# Shaping an antibody interface against a DUF433 protein

The target, a bacterial DUF433 domain-containing protein: MTLSTTIYPYITANKTILGGVPIIEGTRISVRAIAGYYQMGMSVDEILAILSHLRPSQVLSALAYYFDHQQKIDQDLANASDAEFWKSQVLIYP

The starting antibody Fv: VH: QVQLVQSGAEVKKPGASVKVSCKASGYNFLLYAIHWVRQAPGQGLEWMGETLLLDGATTYNEKFKGKATMTRDTSTSTAYMELSSLRSEDTAVYYCTIAIELKPLETYWGQGTLVTVSS VL: DIVMTQTPLSLSVTPGQPASISCRSSQSLYQGYGYTSLEWYLQKPGQSPKLLIYKVSNRASGVPDRFSGSGSGTGFTLKISRVEAEDVGVYYCFQDGHPSATFGGGTKLEIK

Backbone model:
Amino acid sequence: MTLSTTIYPYITANKTILGGVPIIEGTRISVRAIAGYYQMGMSVDEILAILSHLRPSQVLSALAYYFDHQQKIDQDLANASDAEFWKSQVLIYP
Amino acid sequence: QVQLVQSGAEVKKPGASVKVSCKASGYNFLLYAIHWVRQAPGQGLEWMGETLLLDGATTYNEKFKGKATMTRDTSTSTAYMELSSLRSEDTAVYYCTIAIELKPLETYWGQGTLVTVSS
Amino acid sequence: DIVMTQTPLSLSVTPGQPASISCRSSQSLYQGYGYTSLEWYLQKPGQSPKLLIYKVSNRASGVPDRFSGSGSGTGFTLKISRVEAEDVGVYYCFQDGHPSATFGGGTKLEIK
């Protein structure tokens, strides 16, 4: 069995997908990607518009995971992203 | 108007490497993964992998792990696929493609890059 | 990996007649939450592939209504109600599941 997701429904990790980062179960969509879209200032509805195979509950669970692991995931985004580009795209979403 | 423009055809000897580029235009499409697809002469389509331009996250078809390396440069909106240790069976047209949900789903394909490996 | 098997490998159709192409997956393509990532592409001679159908049955932009898709689970069908000369090419089904995506082997459609 994959990692238990009782606290964060729909969130799992699989070593064969993106090296085992947290993903939305049944997809290749990582929590990190959802966090990145959120940091760009996208609402849940806007994220769902570009990832139309997802449901609101999946996106919200990914964001819940992100907020509980914010320092780690922010670092992962910074390490993986072009720092100059990322700075120009970041909007802080209240 | 999204466009994917690929680098030109390449002729290589076995053992060499090649780097194919795919420049996206139509601005701000870092939200979606760019996929790489190959088609050997007279053969069907084969999915090679994908890269999300946002963070460079890449998923490879297991068949191409170690053979292909997919990267991107966000400042130029360009995805890259490098093939190493080329063999004659790597001769193919290589496509980049992106799918964008605009209701309906829209797909955009590069024009294809022919890589020929011959001794 | 999910193997996508298309039948027939080729077909020759008189213009105006219907055509049907099957695609079978080695395991269910249902990915939960009502989603099935099954697409159909047409590659005309000398061209890049073009999307015809996505999510099993939705026509892509500009695709005539004579094209329709159906199916669920492991079996999927593309139908062309009245084949036209412009429909010549190779048809591929495609699944975009994890850990990787796969194309079917292709079905060549010719006009007789």
């Amino acid at each position: 069995m994959t990692l238990s997701t009782t606290i964060y429904p729909y969130i799992t990790a699989n070593k064969t997908i993106l090296g085992g980062v947290p993903i939305i179960e049944g997809t290749r969509i990582s929590v990190r990607a959802i966090a990145g879209y959120y940091q760009m200032g996208m609402s849940v509805d806007e994220i769902l518009a570009i990832l139309s195979h997802l449901r609101p509950s999946q996106v919200l669970s990914a964001l819940a995971y992100y907020f509980d692991h914010q320092q780690k995931i922010d670092q992962d985004l910074a390490n993986a992203s072009d720092a100059e580009f990322w700075k120009s795209q970041v909007l802080i979403y209240p | 108007q999204v466009q994917l423009v690929q680098s030109g055809a390449e002729v290589k000897k076995p053992g060499a490497s090649v780097k194919v580029s795919c420049k996206a235009s139509g601005y701000n499409f870092l939200l979606y993964a760019i996929h790489w697809v190959r088609q050997a002469p007279g053969q069907g389509l084969e999915w090679m992998g994908e890269t999300l331009l946002l963070d460079g996250a890449t998923t490879y078809n297991e068949k191409f792990k170690g053979k292909a390396t997919m990267t991107r440069d966000t400042s130029t909106s360009t995805a890259y696929m490098e093939l190493s240790s080329l063999r004659s069976e790597d001769t193919a047209v290589y496509y980049c493609t992106i799918a964008i949900e605009l209701k309906p789903l829209e797909t955009y394909w590069g024009q294809g890059t022919l890589v020929t490996v011959s001794s | 990996d999910i193997v996508m098997t298309q039948t027939p490998l080729s077909l020759s159709v008189t213009p105006g007649q219907p055509a049907s192409i099957s695609c079978r997956s080695s395991q269910s393509l249902y990915q939960g939450y009502g989603y099935t990532s099954l697409e159909w592409y047409l590659q005309k001679p000398g061209q890049s592939p073009k999307l015809l159908i996505y999510k099993v049955s939705n026509r892509a932009s500009g695709v005539p209504d004579r094209f329709s898709g159906s199916g669920s689970g492991t079996g999927f069908t593309l139908k062309i109600s009245r084949v036209e000369a412009e429909d010549v090419g190779v048809y591929y089904c495609f699944q975009d599941g994890h850990p990787s995506a796969t194309f079917g082997g292709g079905t060549k459609l010719e006009i007789k």

HC and LC mark the antibody's heavy and light chains, each numbered sequentially rather than by an antibody scheme. Residues without a chain label belong to the target. All structures and binding outcomes here were computed, not measured.

The site combined loops and helices. In the starting model, HC Glu50 and LC Asp96 formed salt bridges with Arg28, and HC Asp55 formed one with Arg32. CDR-H1 and CDR-H2 covered a largely hydrophobic patch including Ala33, Gly36, Tyr37, Met40, Met42 and Ile50. CDR-L3 lay against Ile17 and Gly26, and CDR-L1 against His53 and Arg55.

## 1. LC H98Y

In the first step, LC H98Y was predicted to bind the target more tightly than the starting design. In CDR-L3, histidine had packed against Ile17 and Gly26. Tyrosine kept both, reached Ile23 and Thr27, and hydrogen-bonded to Asn14. The longer aromatic side chain probably covered this loop surface better. The mutation was kept.

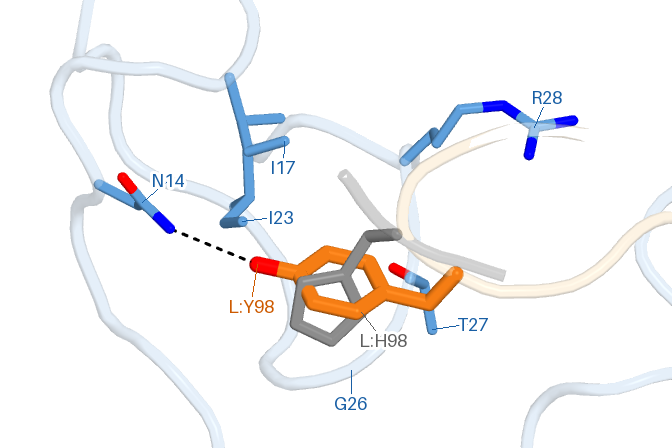
LC H98Y near Asn14, Ile17, Ile23, Gly26 and Thr27, with the old side chain gray, the new one orange and target residues blue. In every panel, a dashed line is a polar contact in that particular model; the discussion ignores those that don't recur across predictions.

## 2. HC E50K and HC L54P

As a result of HC E50K and HC L54P, predicted affinity fell sharply. In CDR-H2, Glu50 had paired with Arg28, and Leu54 had rested on Ala33, Gly36 and Tyr37. The variant could not be placed reliably on the target. Charge repulsion from lysine or loop distortion by proline could explain this. Both were discarded.

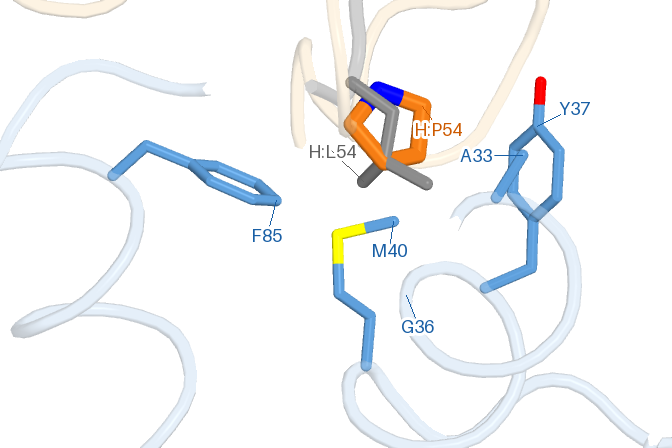
HC L54P beside Ala33, Gly36, Tyr37 and Met40.

## 3. HC Y32S and LC G97A

The HC Y32S and LC G97A mutations severely compromised modelled affinity. In CDR-H1, serine only grazed Ile50, where tyrosine had packed. In CDR-L3, alanine lacked the glycine's backbone hydrogen bond to Arg28. The antibody shifted, making some new contacts but losing the HC Glu50 salt bridge and HC Leu31's hydrogen bond to Tyr37. Either mutation might have unseated it, and neither was kept.

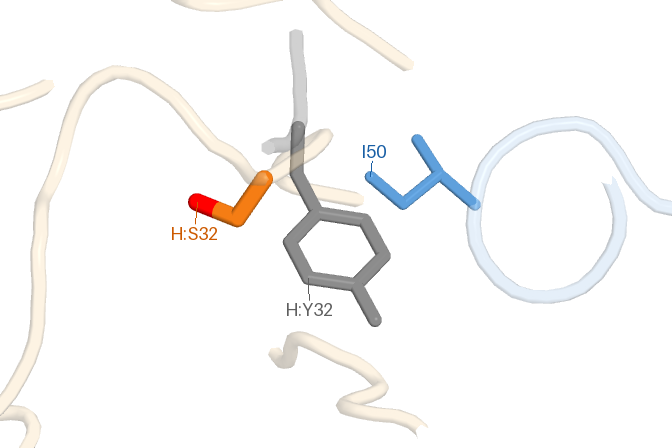
HC Y32S beside Ile50.

## 4. HC I34M and HC T59W

The binder bearing HC I34M and HC T59W was predicted to engage the target more tightly than the best design so far. HC position 34, in CDR-H1, made no lasting contact with either side chain. In CDR-H2, Thr59 had packed only against Arg28, whereas tryptophan added Ile17, Leu18, Ile23 and a hydrogen bond to the Arg28 backbone.

Nearby, HC Asp55 gained hydrogen bonds to Ser30 and Arg32, while LC Tyr98 gave up Ile17. A large ring covering hydrophobic residues was a plausible explanation, although the mutations were never tested separately. Both were carried forward.

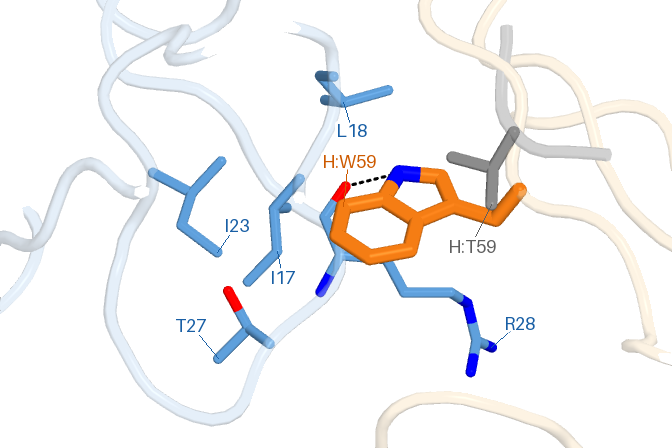
HC T59W among Ile17, Leu18, Ile23 and Arg28.

## 5. HC D55I and HC I100F

The binder bearing HC D55I and HC I100F fell far short of the best design so far in the predictions. Isoleucine at HC position 55 still packed against Arg32 and Ala33, but lost the aspartate's salt bridge and hydrogen bonds. HC position 100, in CDR-H3, stayed off the target. Losing the polar network probably mattered, though an indirect effect of phenylalanine remained possible. Both were dropped.

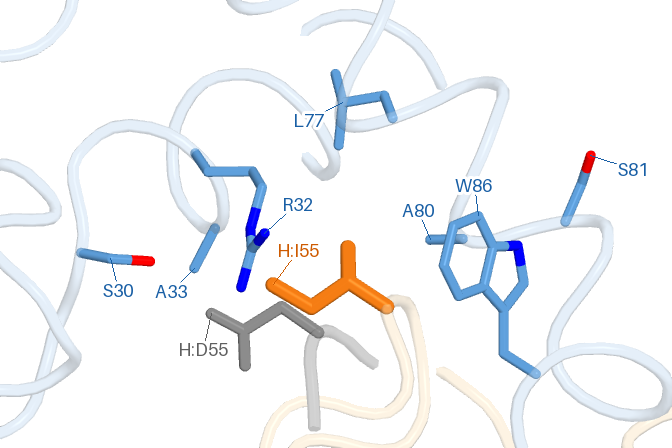
HC D55I near Ser30, Arg32 and Ala33.

## 6. HC L31E and LC D96T

The HC L31E and LC D96T variant was expected to bind much less tightly, and gave no dependable bound structure. HC Leu31, in CDR-H1, had packed against Tyr37 and Ile50, and LC Asp96, in CDR-L3, had paired with Arg28. Adding an acid at a hydrophobic patch and removing one beside an arginine could each have been costly. Neither was retained.

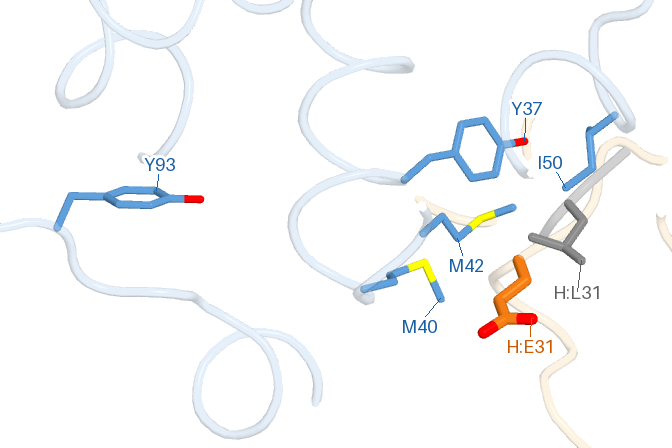
HC L31E near Tyr37, Met40, Met42 and Ile50.

## 7. LC Y35N and LC K55L

With LC Y35N and LC K55L, computed affinity decreased. In CDR-L1, asparagine traded the tyrosine's packing on His53 for a hydrogen bond to the Ser52 backbone. In CDR-L2, leucine lost the lysine's marginal contact with Ser52. The new bond apparently did not offset what the pair removed, and both were discarded.

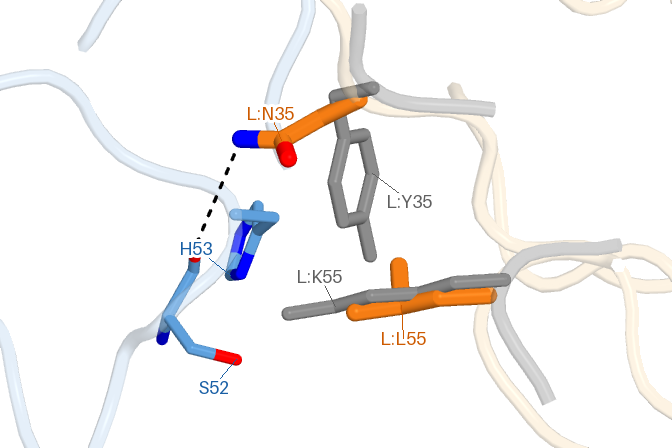
LC Y35N and LC K55L near Ser52 and His53.

## 8. LC Y98W

The LC Y98W mutation left predicted affinity about the same. Tyrosine by now packed against Gly26 and Thr27, and tryptophan added Ile17, Ile23 and Arg28. Either large aromatic seemed adequate, and the extra contacts brought no clear benefit. Tyrosine stayed.

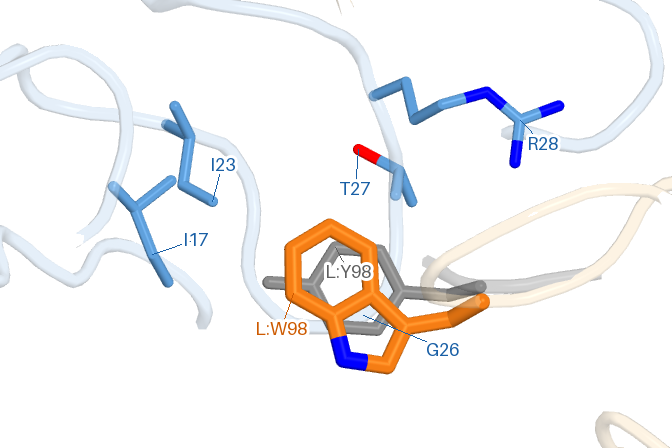
LC Y98W among Ile17, Ile23, Gly26, Thr27 and Arg28.

## 9. HC L52Y and HC L54I

The binder bearing HC L52Y and HC L54I was modelled to engage the target more tightly than the best design so far. In CDR-H2, Leu52 had merely brushed Ala33 and Tyr37, while tyrosine packed against Arg28 and Ile29. Ile54 retained Ala33, Gly36 and Tyr37, exchanging Trp86 for Met40. HC Leu30 and HC Leu31 also picked up Met40 and Met42, respectively. The pair may have seated the heavy chain better on the hydrophobic patch. Both were kept.

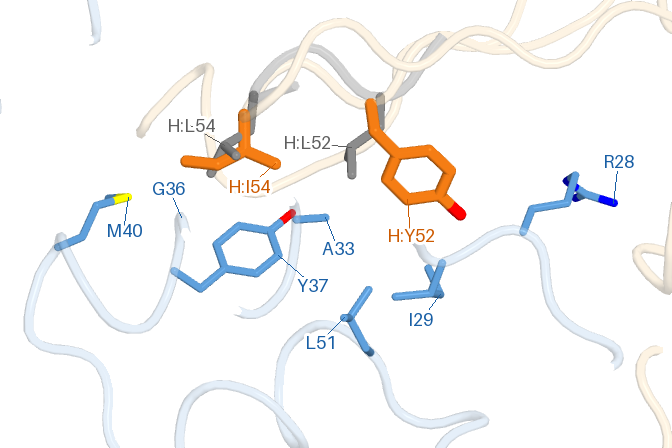
HC L52Y and HC L54I near Arg28, Ile29, Ala33, Gly36, Tyr37 and Met40.

## 10. HC D55K and HC W59M

The binder bearing HC D55K and HC W59M did far worse in the predictions, with no trustworthy binding arrangement. Lysine put a positive charge where aspartate had paired with Arg32. Methionine lacked the ring that had covered Ile17, Leu18 and Ile23 and bonded to the Arg28 backbone. Either could have been responsible, and both were dropped.

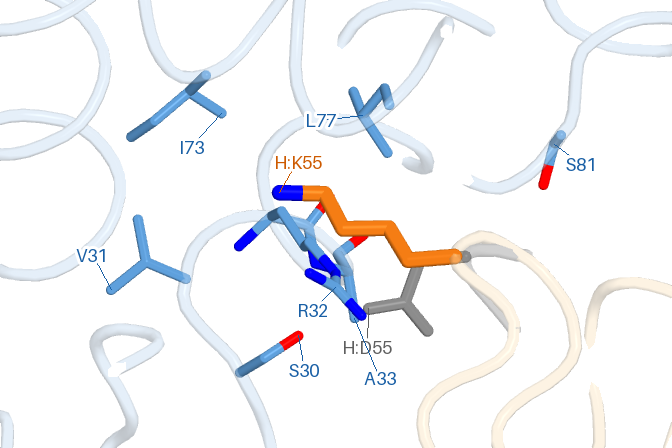
HC D55K laid onto the earlier design's pose, near Ser30, Arg32 and Ala33.

## 11. HC G56Q and LC Y35R

The HC G56Q and LC Y35R variant was expected to bind about as well as the best design so far. In CDR-H2, glutamine reached Ala80, where glycine had made no stable contact. Arginine preserved the tyrosine's packing on His53 and added a hydrogen bond to the Ser52 backbone. These additions gave no net advantage and were not adopted.

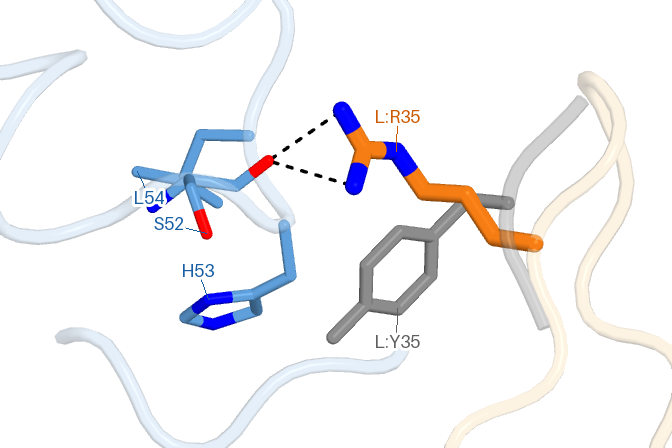
LC Y35R beside Ser52 and His53.

## 12. HC L30M and LC P99A

As a result of HC L30M and LC P99A, modelled affinity declined. In CDR-H1, methionine lost the leucine's packing on Met40. In CDR-L3, alanine lost the backbone hydrogen bond that proline had been making to Arg28, though LC Tyr98 gained one. Poorer packing or a more flexible loop might have been the cause. Neither mutation was kept.

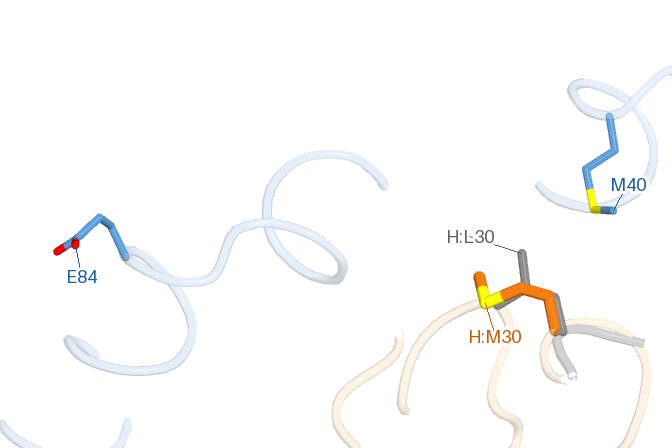
HC L30M near Met40 and Glu84.

## 13. LC A101G

The LC A101G mutation spared predicted affinity. Both alanine and glycine at this CDR-L3 position only skimmed Arg28, so the methyl group probably contributed little. HC Trp47 gained packing on Arg28 without evident benefit. Alanine remained.

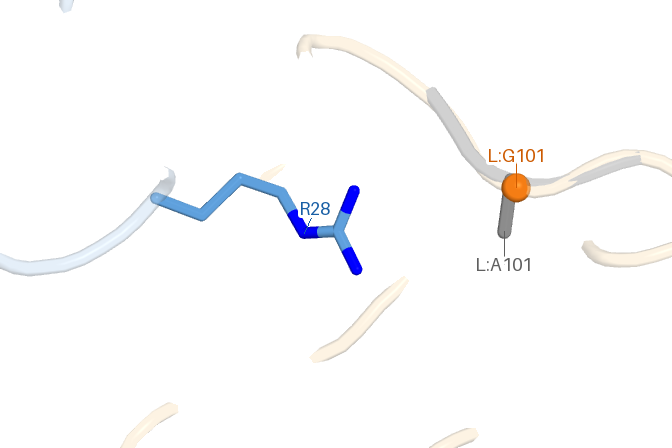
LC A101G near Arg28.

## 14. HC L31K and LC Y35F

The binder bearing HC L31K and LC Y35F was computed to engage the target about as tightly as the best design so far. Lysine lost packing on Tyr37 and Ile50 but kept Met40, Met42 and the backbone hydrogen bond to Tyr37. Its aliphatic stem may have stood in for leucine. Phenylalanine still packed against His53, suggesting that the hydroxyl was dispensable. Neither was adopted.

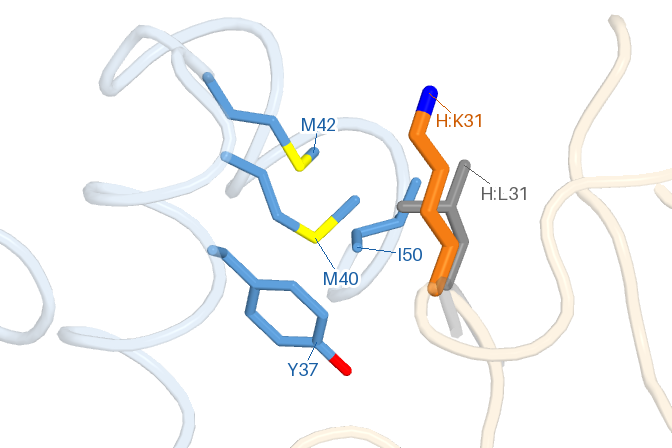
HC L31K among Tyr37, Met40, Met42 and Ile50.

## 15. HC Y52I

The binder bearing HC Y52I performed like the best design so far in the predictions. Isoleucine made only faint contact with Arg28 and Ile29, so the tyrosine's packing there appeared unnecessary. This hinted that HC L54I mattered in step 9, but did not prove it, because the original leucine was not restored at HC position 52. Tyrosine stayed.

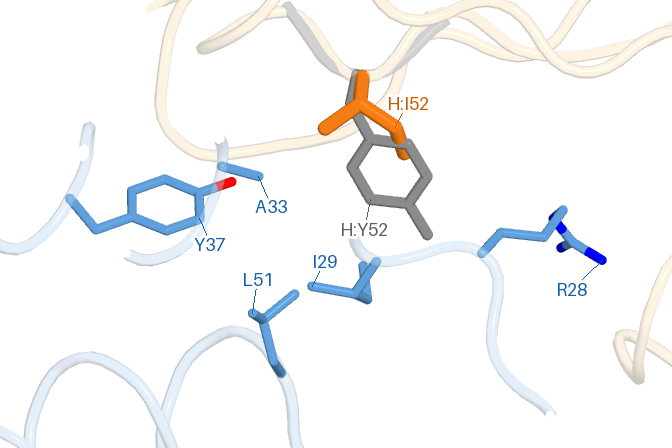
HC Y52I near Arg28, Ile29 and Ala33.

## 16. HC I54T and LC D96R

The HC I54T and LC D96R variant was predicted to bind far less tightly. The smaller, polar threonine kept Tyr37 but lost Ala33, Gly36 and Met40. Arginine replaced the salt bridge to Arg28 with a backbone hydrogen bond, bringing like charges together. Both changes plausibly hurt, and both were discarded.

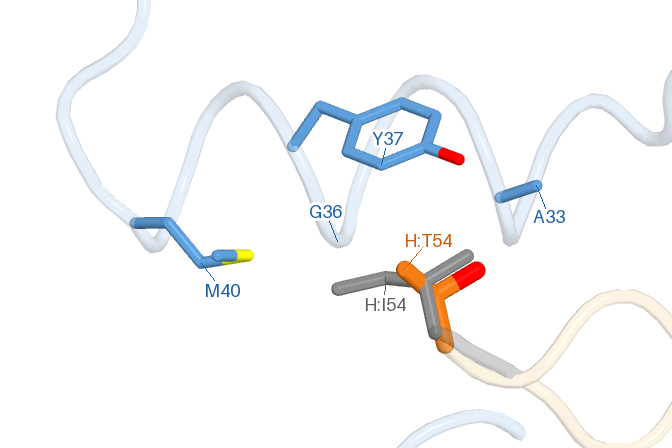
HC I54T beside Ala33, Gly36, Tyr37 and Met40.

## 17. HC L31F and LC Y98K

With HC L31F and LC Y98K, predicted affinity decreased. Phenylalanine kept the backbone hydrogen bond to Tyr37 but packed only against Met42 and Ile50, and HC Ile54 lost Met40. Lysine held Gly26 but lost Thr27. An awkward fit at the first position or the missing ring at the second could explain this. Neither was kept.

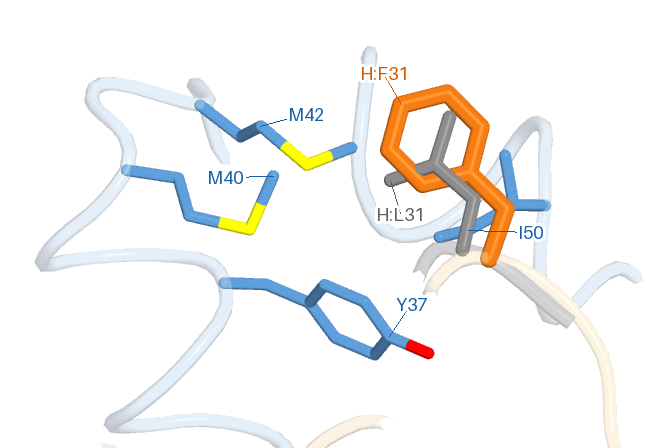
HC L31F among Tyr37, Met40, Met42 and Ile50.

## What the target wanted from a binder

The best design overall came from step 9 and carried HC I34M, HC L52Y, HC L54I, HC T59W and LC H98Y. It was predicted to bind far better than the starting design, with a confidently modelled interface.

Its sequence: VH: QVQLVQSGAEVKKPGASVKVSCKASGYNFLLYAMHWVRQAPGQGLEWMGETYLIDGATWYNEKFKGKATMTRDTSTSTAYMELSSLRSEDTAVYYCTIAIELKPLETYWGQGTLVTVSS VL: DIVMTQTPLSLSVTPGQPASISCRSSQSLYQGYGYTSLEWYLQKPGQSPKLLIYKVSNRASGVPDRFSGSGSGTGFTLKISRVEAEDVGVYYCFQDGYPSATFGGGTKLEIK

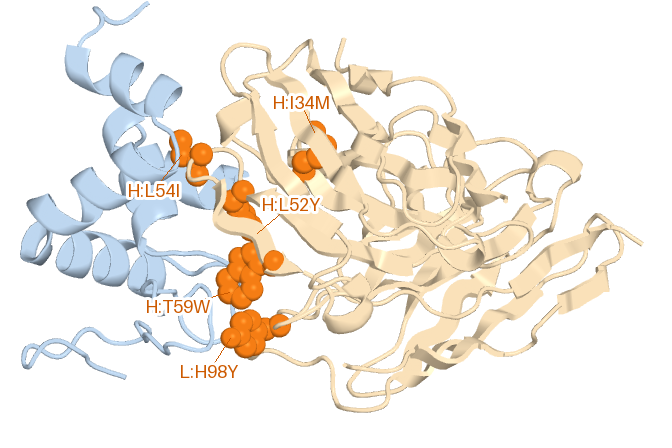
The final complex, with the target pale blue, the binder pale orange and side chains that differ from the start shown as orange spheres.

Because most mutations came in pairs, preferences at individual positions were largely inferred. The predictions favored acids facing the target's arginines: HC Glu50 and LC Asp96 at Arg28, and HC Asp55 at Arg32. Every variant that replaced one fared far worse.

They also favored tryptophan at HC position 59 over Ile17, Leu18 and Ile23, and tyrosine or tryptophan at LC position 98 over Gly26 and Thr27. The patch around Tyr37, Met40 and Ile50 suited HC Leu30, HC Tyr32, HC Ile54, and leucine or lysine at HC position 31. LC Gly97 and LC Pro99 supplied backbone hydrogen bonds to Arg28.

HC position 52 accepted tyrosine or isoleucine, and LC position 35 accepted side chains that still packed against His53. The predictions argued against neutralizing or reversing the three acids, shrinking the hydrophobic contacts, or disturbing the CDR-L3 backbone beside Arg28.